Engineer: What is the target?

Analyst: A single-stranded DNA-binding protein from a Chloroflexota bacterium. The site lies mostly on its strands and adjoining loops.

Engineer: The target sequence is: MAYYVKTIFIGYLGKDAELSVTSSDNEFVKFSVAVNDRNGKTTWYNCMMRQSKYAKSVMPYLVKGKQVLVEGSLSASAYVDKSGEPRVSLTVWVDSVTLLGASHTRDIETDAIEFDEDNNYEYPF

The starting 66-residue minibinder is: SLRARLLELAATIDDFDETFDAILQAVDEYARQQTGDEEEVDDMLFDLMMQYYFEIQREHYRAQAQ

Folding the sequences together gives this model.
């Protein structure tokens, strides 16, 4: 019997994606996505994306507030944080990410606000 | 072993983002010792991070618990 499981969701980035780079220039892209259901409940997914030509091309657009469709493998683990509170880590090992929300004026304004155009390349939008 | 090295890093570094970067570096070094093929290194890096991520996260916060 063959089994197939894939996690697919649409949500918004809570902050700009982060890049982890090794000394050999291997890159690993991390971002968190908030998914709000019809009852106002928010579920956070920690997304881990491997280095690829596609990842490099989309990375500049993975900014706070960007809407995305994510497909990947979901893993869940429970841990106790340093304050003693039980926490659940929902991590998605990304197969694909699709940029949504289109080029609306709002998206452009968000990019402009974070970017400010003062030659600060560490604020890509 | 790789696992033992990763758990030591997780327990030693206070900031989880720095821990993640240190873990990624250690896994990258390990993968490059196993093969010279760039595609195999990339695949191994992703697989090993996926394999160890939660154990590392749990160990990190265990070491910081009161």
């Amino acid at each position: 019997m063959a089994y197939y499981v894939k996690t697919i969701f649409i949500g918004y980035l809570g902050k700009d994606a982060e890049l982890s780079v090794t000394s050999s220039d291997n890159e690993f892209v991390k971002f968190s996505v908030a998914v709000n259901d019809r009852n106002g409940k928010t579920t956070w997914y920690n997304c881990m994306m491997r280095q690829s030509k596609y990842a490099k091309s989309v990375m500049p657009y993975l900014v706070k507030g960007k809407q995305v469709l994510v497909e990947g493998s979901l893993s869940a683990s429970a841990y106790v944080d340093k304050s003693g509170e039980p926490r659940v880590s929902l991590t998605v090992w990304v197969d694909s990410v699709t940029l949504l929300g289109a080029s609306h004026t709002r998206d452009i304004e968000t990019d402009a606000i974070e970017f400010d155009e003062d030659n600060n390349y560490e604020y890509p939008f | 072993s790789l696992r033992a090295r990763l758990l030591e890093l997780a327990a030693t570094i206070d900031d989880f983002d720095e821990t993640f970067d240190a873990i990624l570096q250690a896994v990258d070094e390990y993968a490059r010792q196993q093969t010279g093929d760039e595609e195999e290194v990339d695949d191994m890096l992703f697989d090993l991070m996926m394999q160890y991520y939660f154990e590392i996260q749990r160990e990190h916060y265990r070491a910081q618990a009161q």

Analyst: Its second and third helices face the site. All structures and outcomes here are computed, with each edit judged from a predicted interface rather than measured.

Engineer: What does R32K/Y61K do?

Analyst: It gives a poorer predicted binder than the start. Binder Arg32, on helix 2, hydrogen-bonds to target Ser24 and Asn26, while Tyr61, on helix 3, rests against target Tyr79. Lysine offers fewer hydrogen-bonding groups than arginine and no ring, but the placement is too uncertain to say which loss matters.

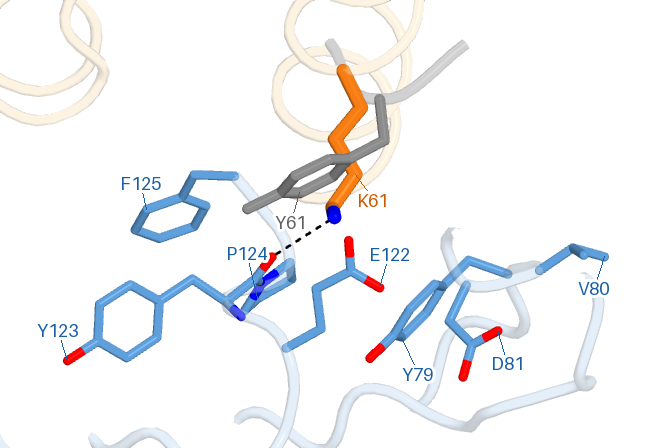
Y61K near target Tyr79, Val80 and Asp81, with the old side chain gray, the new one orange and target residues blue. The close-ups each come from a single predicted structure, whose polar contacts are dashed; the text follows the consensus of the predictions, so the two can differ.

Engineer: And Y53E?

Analyst: A much poorer predicted binder, with no reliable placement. Binder Tyr53, on helix 3, covers target Met48, Thr91 and Trp93. A charged glutamate probably suits that largely nonpolar patch badly.

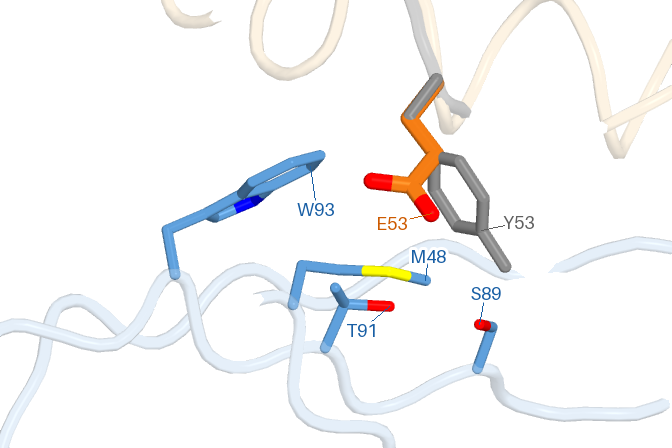
Y53E, laid onto the earlier pose, beside target Met48, Thr91 and Trp93.

Engineer: How about F20G/M50V?

Analyst: This candidate is also a far poorer predicted binder. Binder Phe20, on helix 2, nestles against target Ser20, Phe28, Lys30 and Met48, and Met50, on helix 3, leans on target Trp93. Both side chains shrink, so either could explain the uncertain docking.

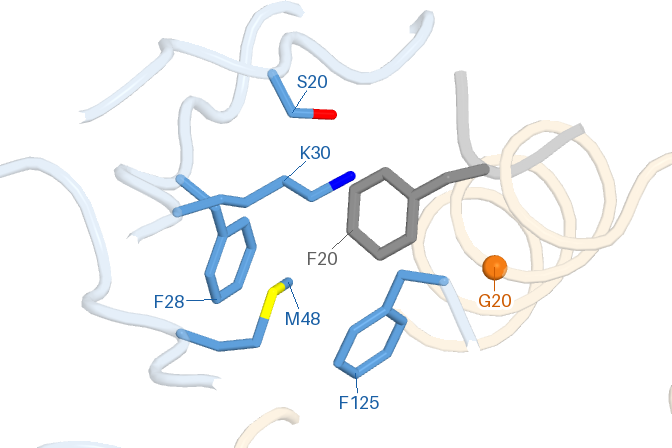
F20G with target Ser20, Phe28, Lys30 and Met48.

Engineer: What comes of D43E/M49L/Y61T/A65L, all on helix 3?

Analyst: A far poorer predicted binder, without a clear pose. Originally, binder Asp43 forms a salt bridge with target Arg50, Met49 contacts target Phe28 and Trp93, Tyr61 meets target Tyr79, and Ala65 grazes target Lys82. No single edit can be blamed.

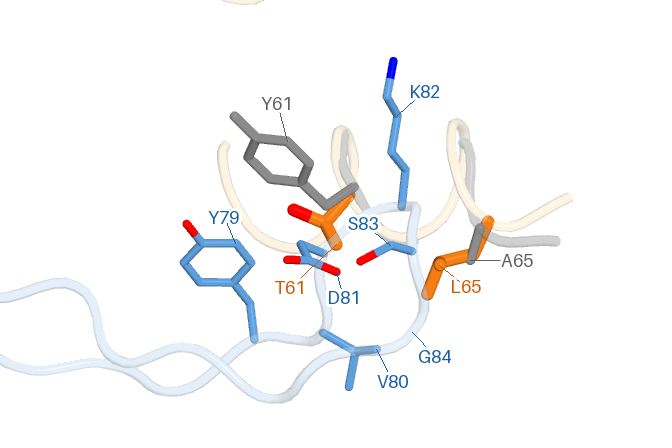
Y61T/A65L, laid onto the earlier pose, near target Tyr79, Val80 and Lys82.

Engineer: And F20I/Q64K?

Analyst: The pair makes a poorer predicted binder, its position unresolved. Isoleucine keeps binder position 20 nonpolar but lacks the flat ring. On helix 3, Gln64 only brushes target Lys82, where another lysine might be repelled.

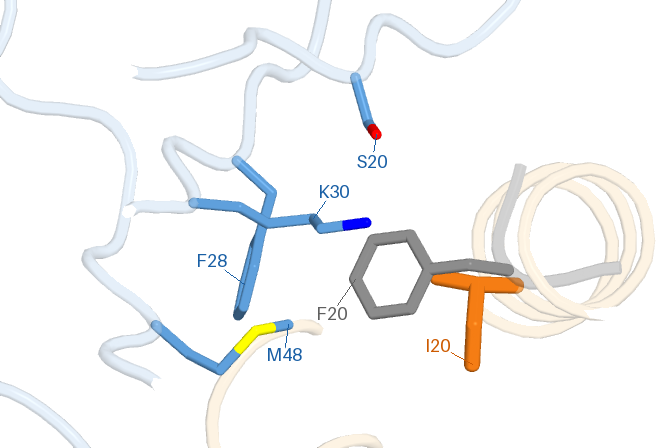
F20I beside target Ser20, Phe28, Lys30 and Met48.

Engineer: What about F20S alone?

Analyst: It is a much poorer predicted binder and finds no dependable pose. This isolates binder Phe20: a small polar serine presumably cannot fill the space against target Phe28 and Met48.

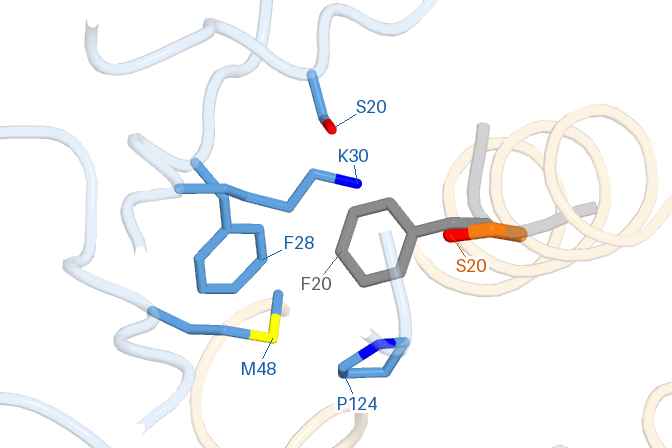
F20S with target Ser20, Phe28, Lys30 and Met48.

Engineer: How does D42H fare?

Analyst: It yields a poorer predicted binder. Binder Asp42, on helix 3, hardly reaches target Asn26 and Gln51, whereas histidine hydrogen-bonds to both and lies against Gln51. Those added contacts don't explain the result.

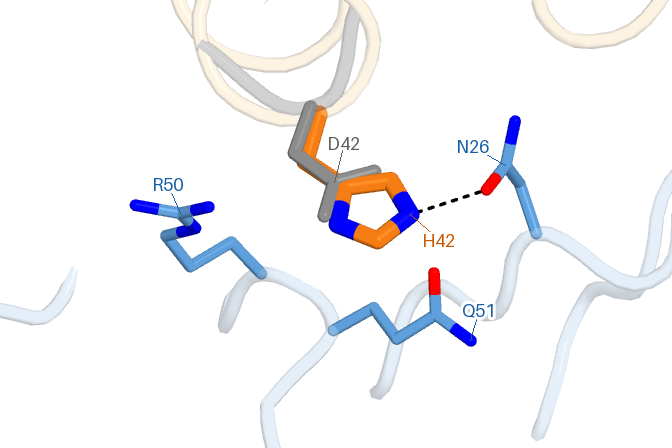
D42H near target Asn26, Arg50 and Gln51.

Engineer: And D28T/R32S?

Analyst: A poorer predicted binder again, uncertainly placed. On helix 2, binder Asp28 hydrogen-bonds to target Thr22, Ser24 and Asn26, and Arg32 shares the latter two. The replacements may lack the reach to sustain that network.

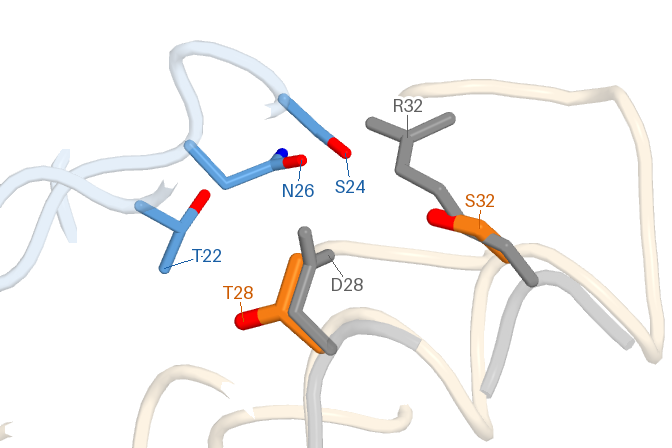
D28T/R32S with target Thr22, Ser24 and Asn26.

Engineer: What follows from F46Y/Q57G?

Analyst: The candidate is a far poorer predicted binder, with no settled pose. Binder Phe46 sits against target Phe28, Arg50 and Trp93, while Gln57 touches target Tyr79 and hydrogen-bonds to Ser89. A hydroxyl might crowd the first site, and glycine removes a side chain and may loosen helix 3.

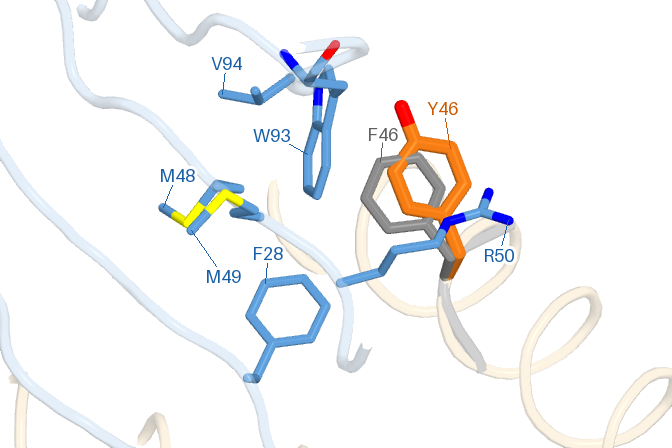
F46Y, laid onto the earlier pose, among target Phe28, Arg50 and Trp93.

Engineer: And D17K/L24R/Q25I/V41I?

Analyst: Together they make a much poorer predicted binder that docks ambiguously. Binder Asp17 lies near the like-charged target Glu18, and Val41 skims target Asn26. Binder Leu24 contacts target Ser20, Thr22 and Phe28, and Gln25 hydrogen-bonds to target Ser23. Burying arginine or losing those hydrogen bonds could outweigh any relief of repulsion.

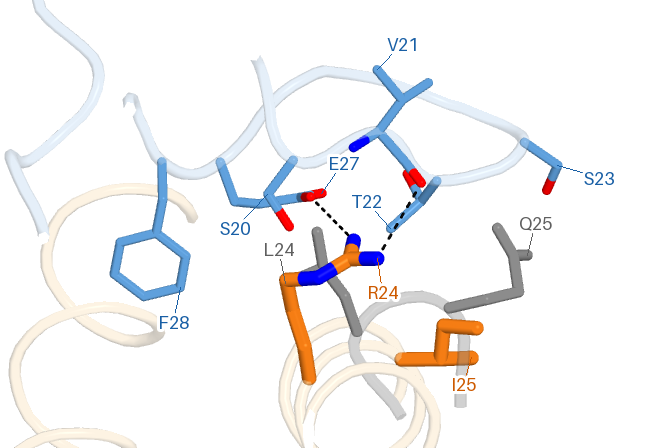
L24R/Q25I near target Ser20, Thr22, Ser23 and Phe28.

Engineer: What about F20Y/L24W/R32A/V41A?

Analyst: Another far poorer predicted binder, lacking a trustworthy pose. Larger side chains at binder positions 20 and 24 may crowd target Phe28, while Ala32 cannot make arginine's hydrogen bonds. These effects can't be separated.

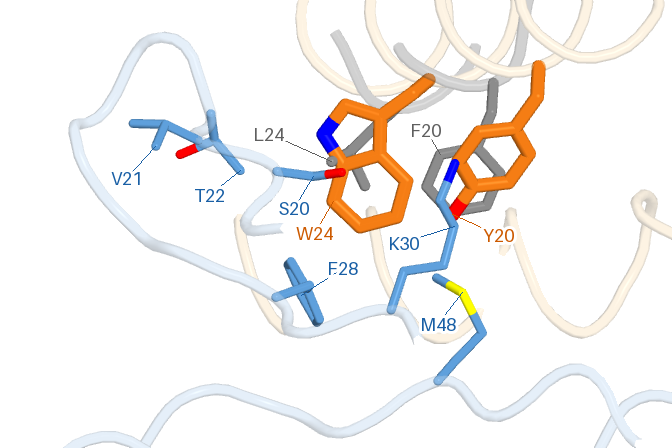
F20Y/L24W with target Ser20, Thr22, Phe28 and Met48.

Engineer: And Q25H?

Analyst: That is a poorer predicted binder, its placement in doubt. Binder Gln25, on helix 2, rests on target Thr22 and hydrogen-bonds to both backbone and side chain of Ser23. A rigid ring may fit that loop less well than an amide.

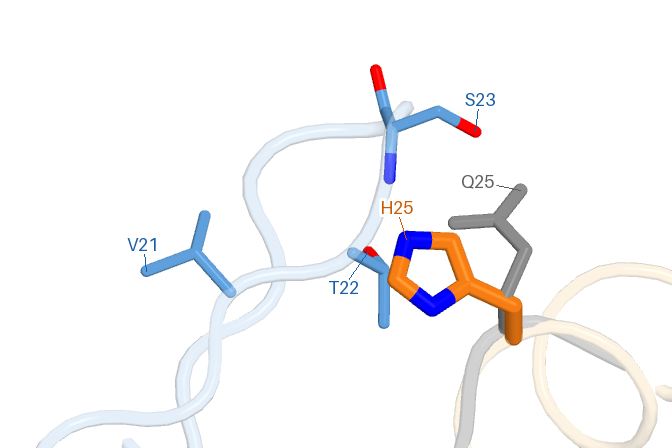
Q25H beside target Val21, Thr22 and Ser23.

Engineer: What does M50L do?

Analyst: It produces a poorer predicted binder. Binder Leu50 still meets target Trp93, as methionine does, so the contacts leave the drop unexplained.

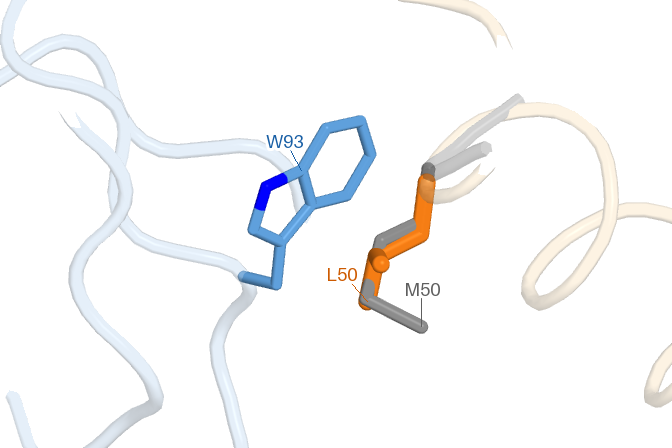
M50L against target Trp93.

Engineer: And M50R?

Analyst: This is a better predicted binder and becomes the current lead. Binder Arg50 keeps the contact with target Trp93 and adds a hydrogen bond to target Ser73, suggesting that a long side chain with a polar tip suits this spot. Elsewhere, binder Phe46 gains contact with target Met49, and binder Leu45 loses target Asn26.

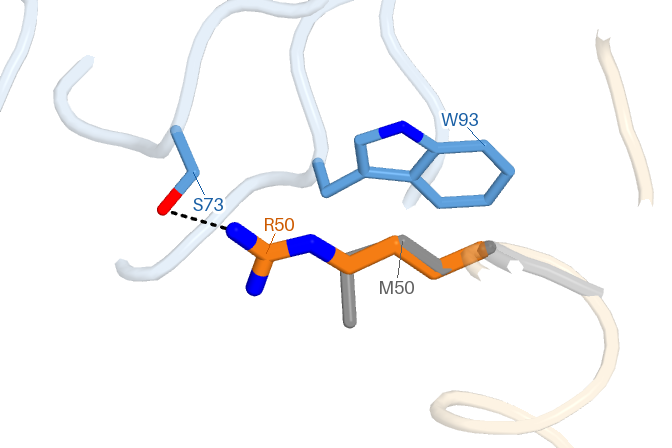
M50R with target Ser73 and Trp93.

Engineer: What happens with Q25N/F54D on the current lead?

Analyst: The result is a far better predicted binder, so both edits stay. Binder Asn25 keeps target Thr22 and the Ser23 backbone bond, but loses the side-chain bond. On helix 3, binder Phe54 covers target Ser75, Ala76, Ser77 and Thr91; aspartate instead hydrogen-bonds to Ser75 and touches Ser77. That hydroxyl-rich surface may prefer a polar partner, though neither edit appears alone.

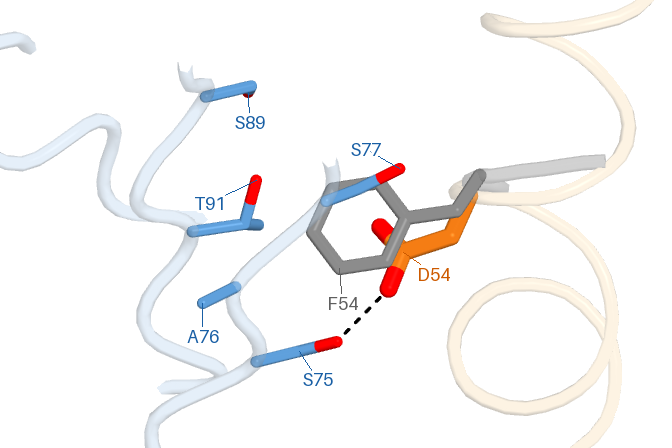
F54D near target Ser75, Ala76, Ser77 and Thr91.

Engineer: And Y53Q?

Analyst: It is a much poorer predicted binder than the current lead. Binder Gln53 retains target Trp93 but loses Met48 and Thr91. Since neutral glutamine and charged glutamate both fare badly, the missing ring is the likely cause.

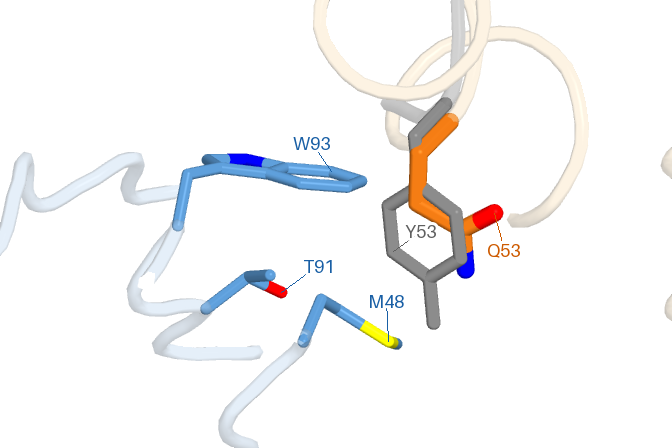
Y53Q beside target Met48, Thr91 and Trp93.

Engineer: How about V41I/Q57E/R58Q/A65L?

Analyst: These helix 3 edits give a better predicted binder and are carried forward. Binder Ile41, like valine, scarcely touches target Asn26, and Glu57 preserves glutamine's contacts with target Tyr79 and Ser89. Binder Gln58 keeps arginine's hydrogen bond to target Ser77, trading contact with Tyr79 for a bond to the Ala78 backbone. Binder Leu65 reaches target Val80, where alanine has no steady partner. The new contacts may help, but the credit belongs to the set.

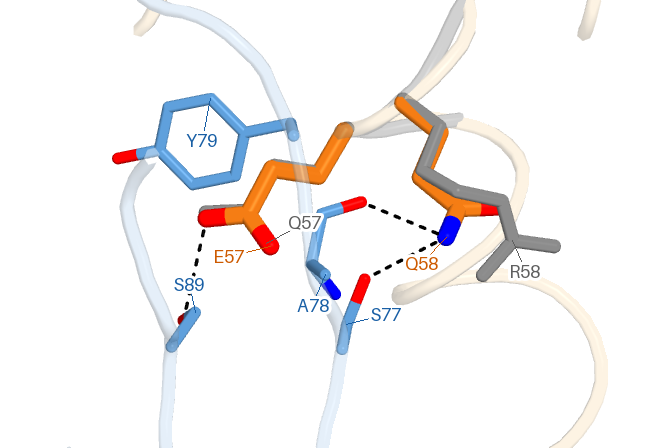
Q57E/R58Q with target Ser77, Ala78, Tyr79 and Ser89.

Engineer: Which design is best overall?

Analyst: That one, carrying Q25N/V41I/M50R/F54D/Q57E/R58Q/A65L. It is a far better predicted binder than the start, with a confidently modelled interface in which binder Asn25 also bonds to the target Ser23 side chain.

Its sequence is: SLRARLLELAATIDDFDETFDAILNAVDEYARQQTGDEEEIDDMLFDLMRQYYDEIEQEHYRAQLQ

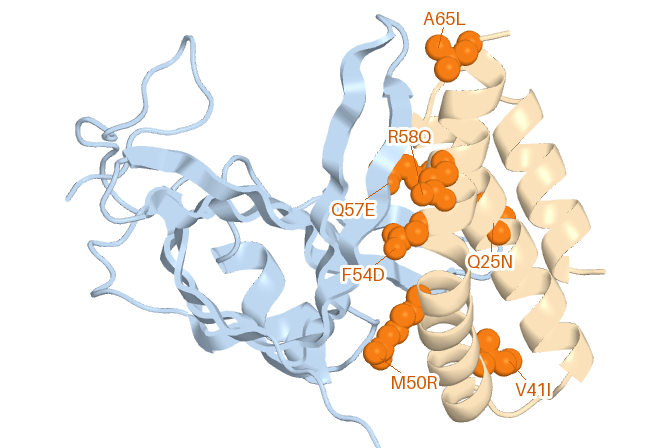
The final complex, with the target pale blue, the binder pale orange and side chains that differ from the start as orange spheres.

Engineer: So what does this target want from a binder?

Analyst: The predictions favor a nonpolar center over target Phe28, Met48 and Trp93. Aromatic rings at binder positions 20 and 53 have the clearest support, with Leu24, Phe46 and Met49 packed alongside.

Around that center, they favor hydrogen-bonding side chains. Binder Asn25, Asp28 and Arg32 engage the target from Thr22 to Asn26, while binder Arg50, Asp54, Glu57 and Gln58 reach target Ser73, Ser75, Ser89 and Ser77 respectively. Binder Asp43 pairs with target Arg50, and binder Tyr61 and Leu65 cover target Tyr79 and Val80. Most of these preferences rest on grouped edits or modelled contacts alone.

They disfavor replacing the central rings with small or polar side chains, histidine at binder position 25 or 42, and leucine at 50. Extra contacts do not by themselves make a better predicted binder.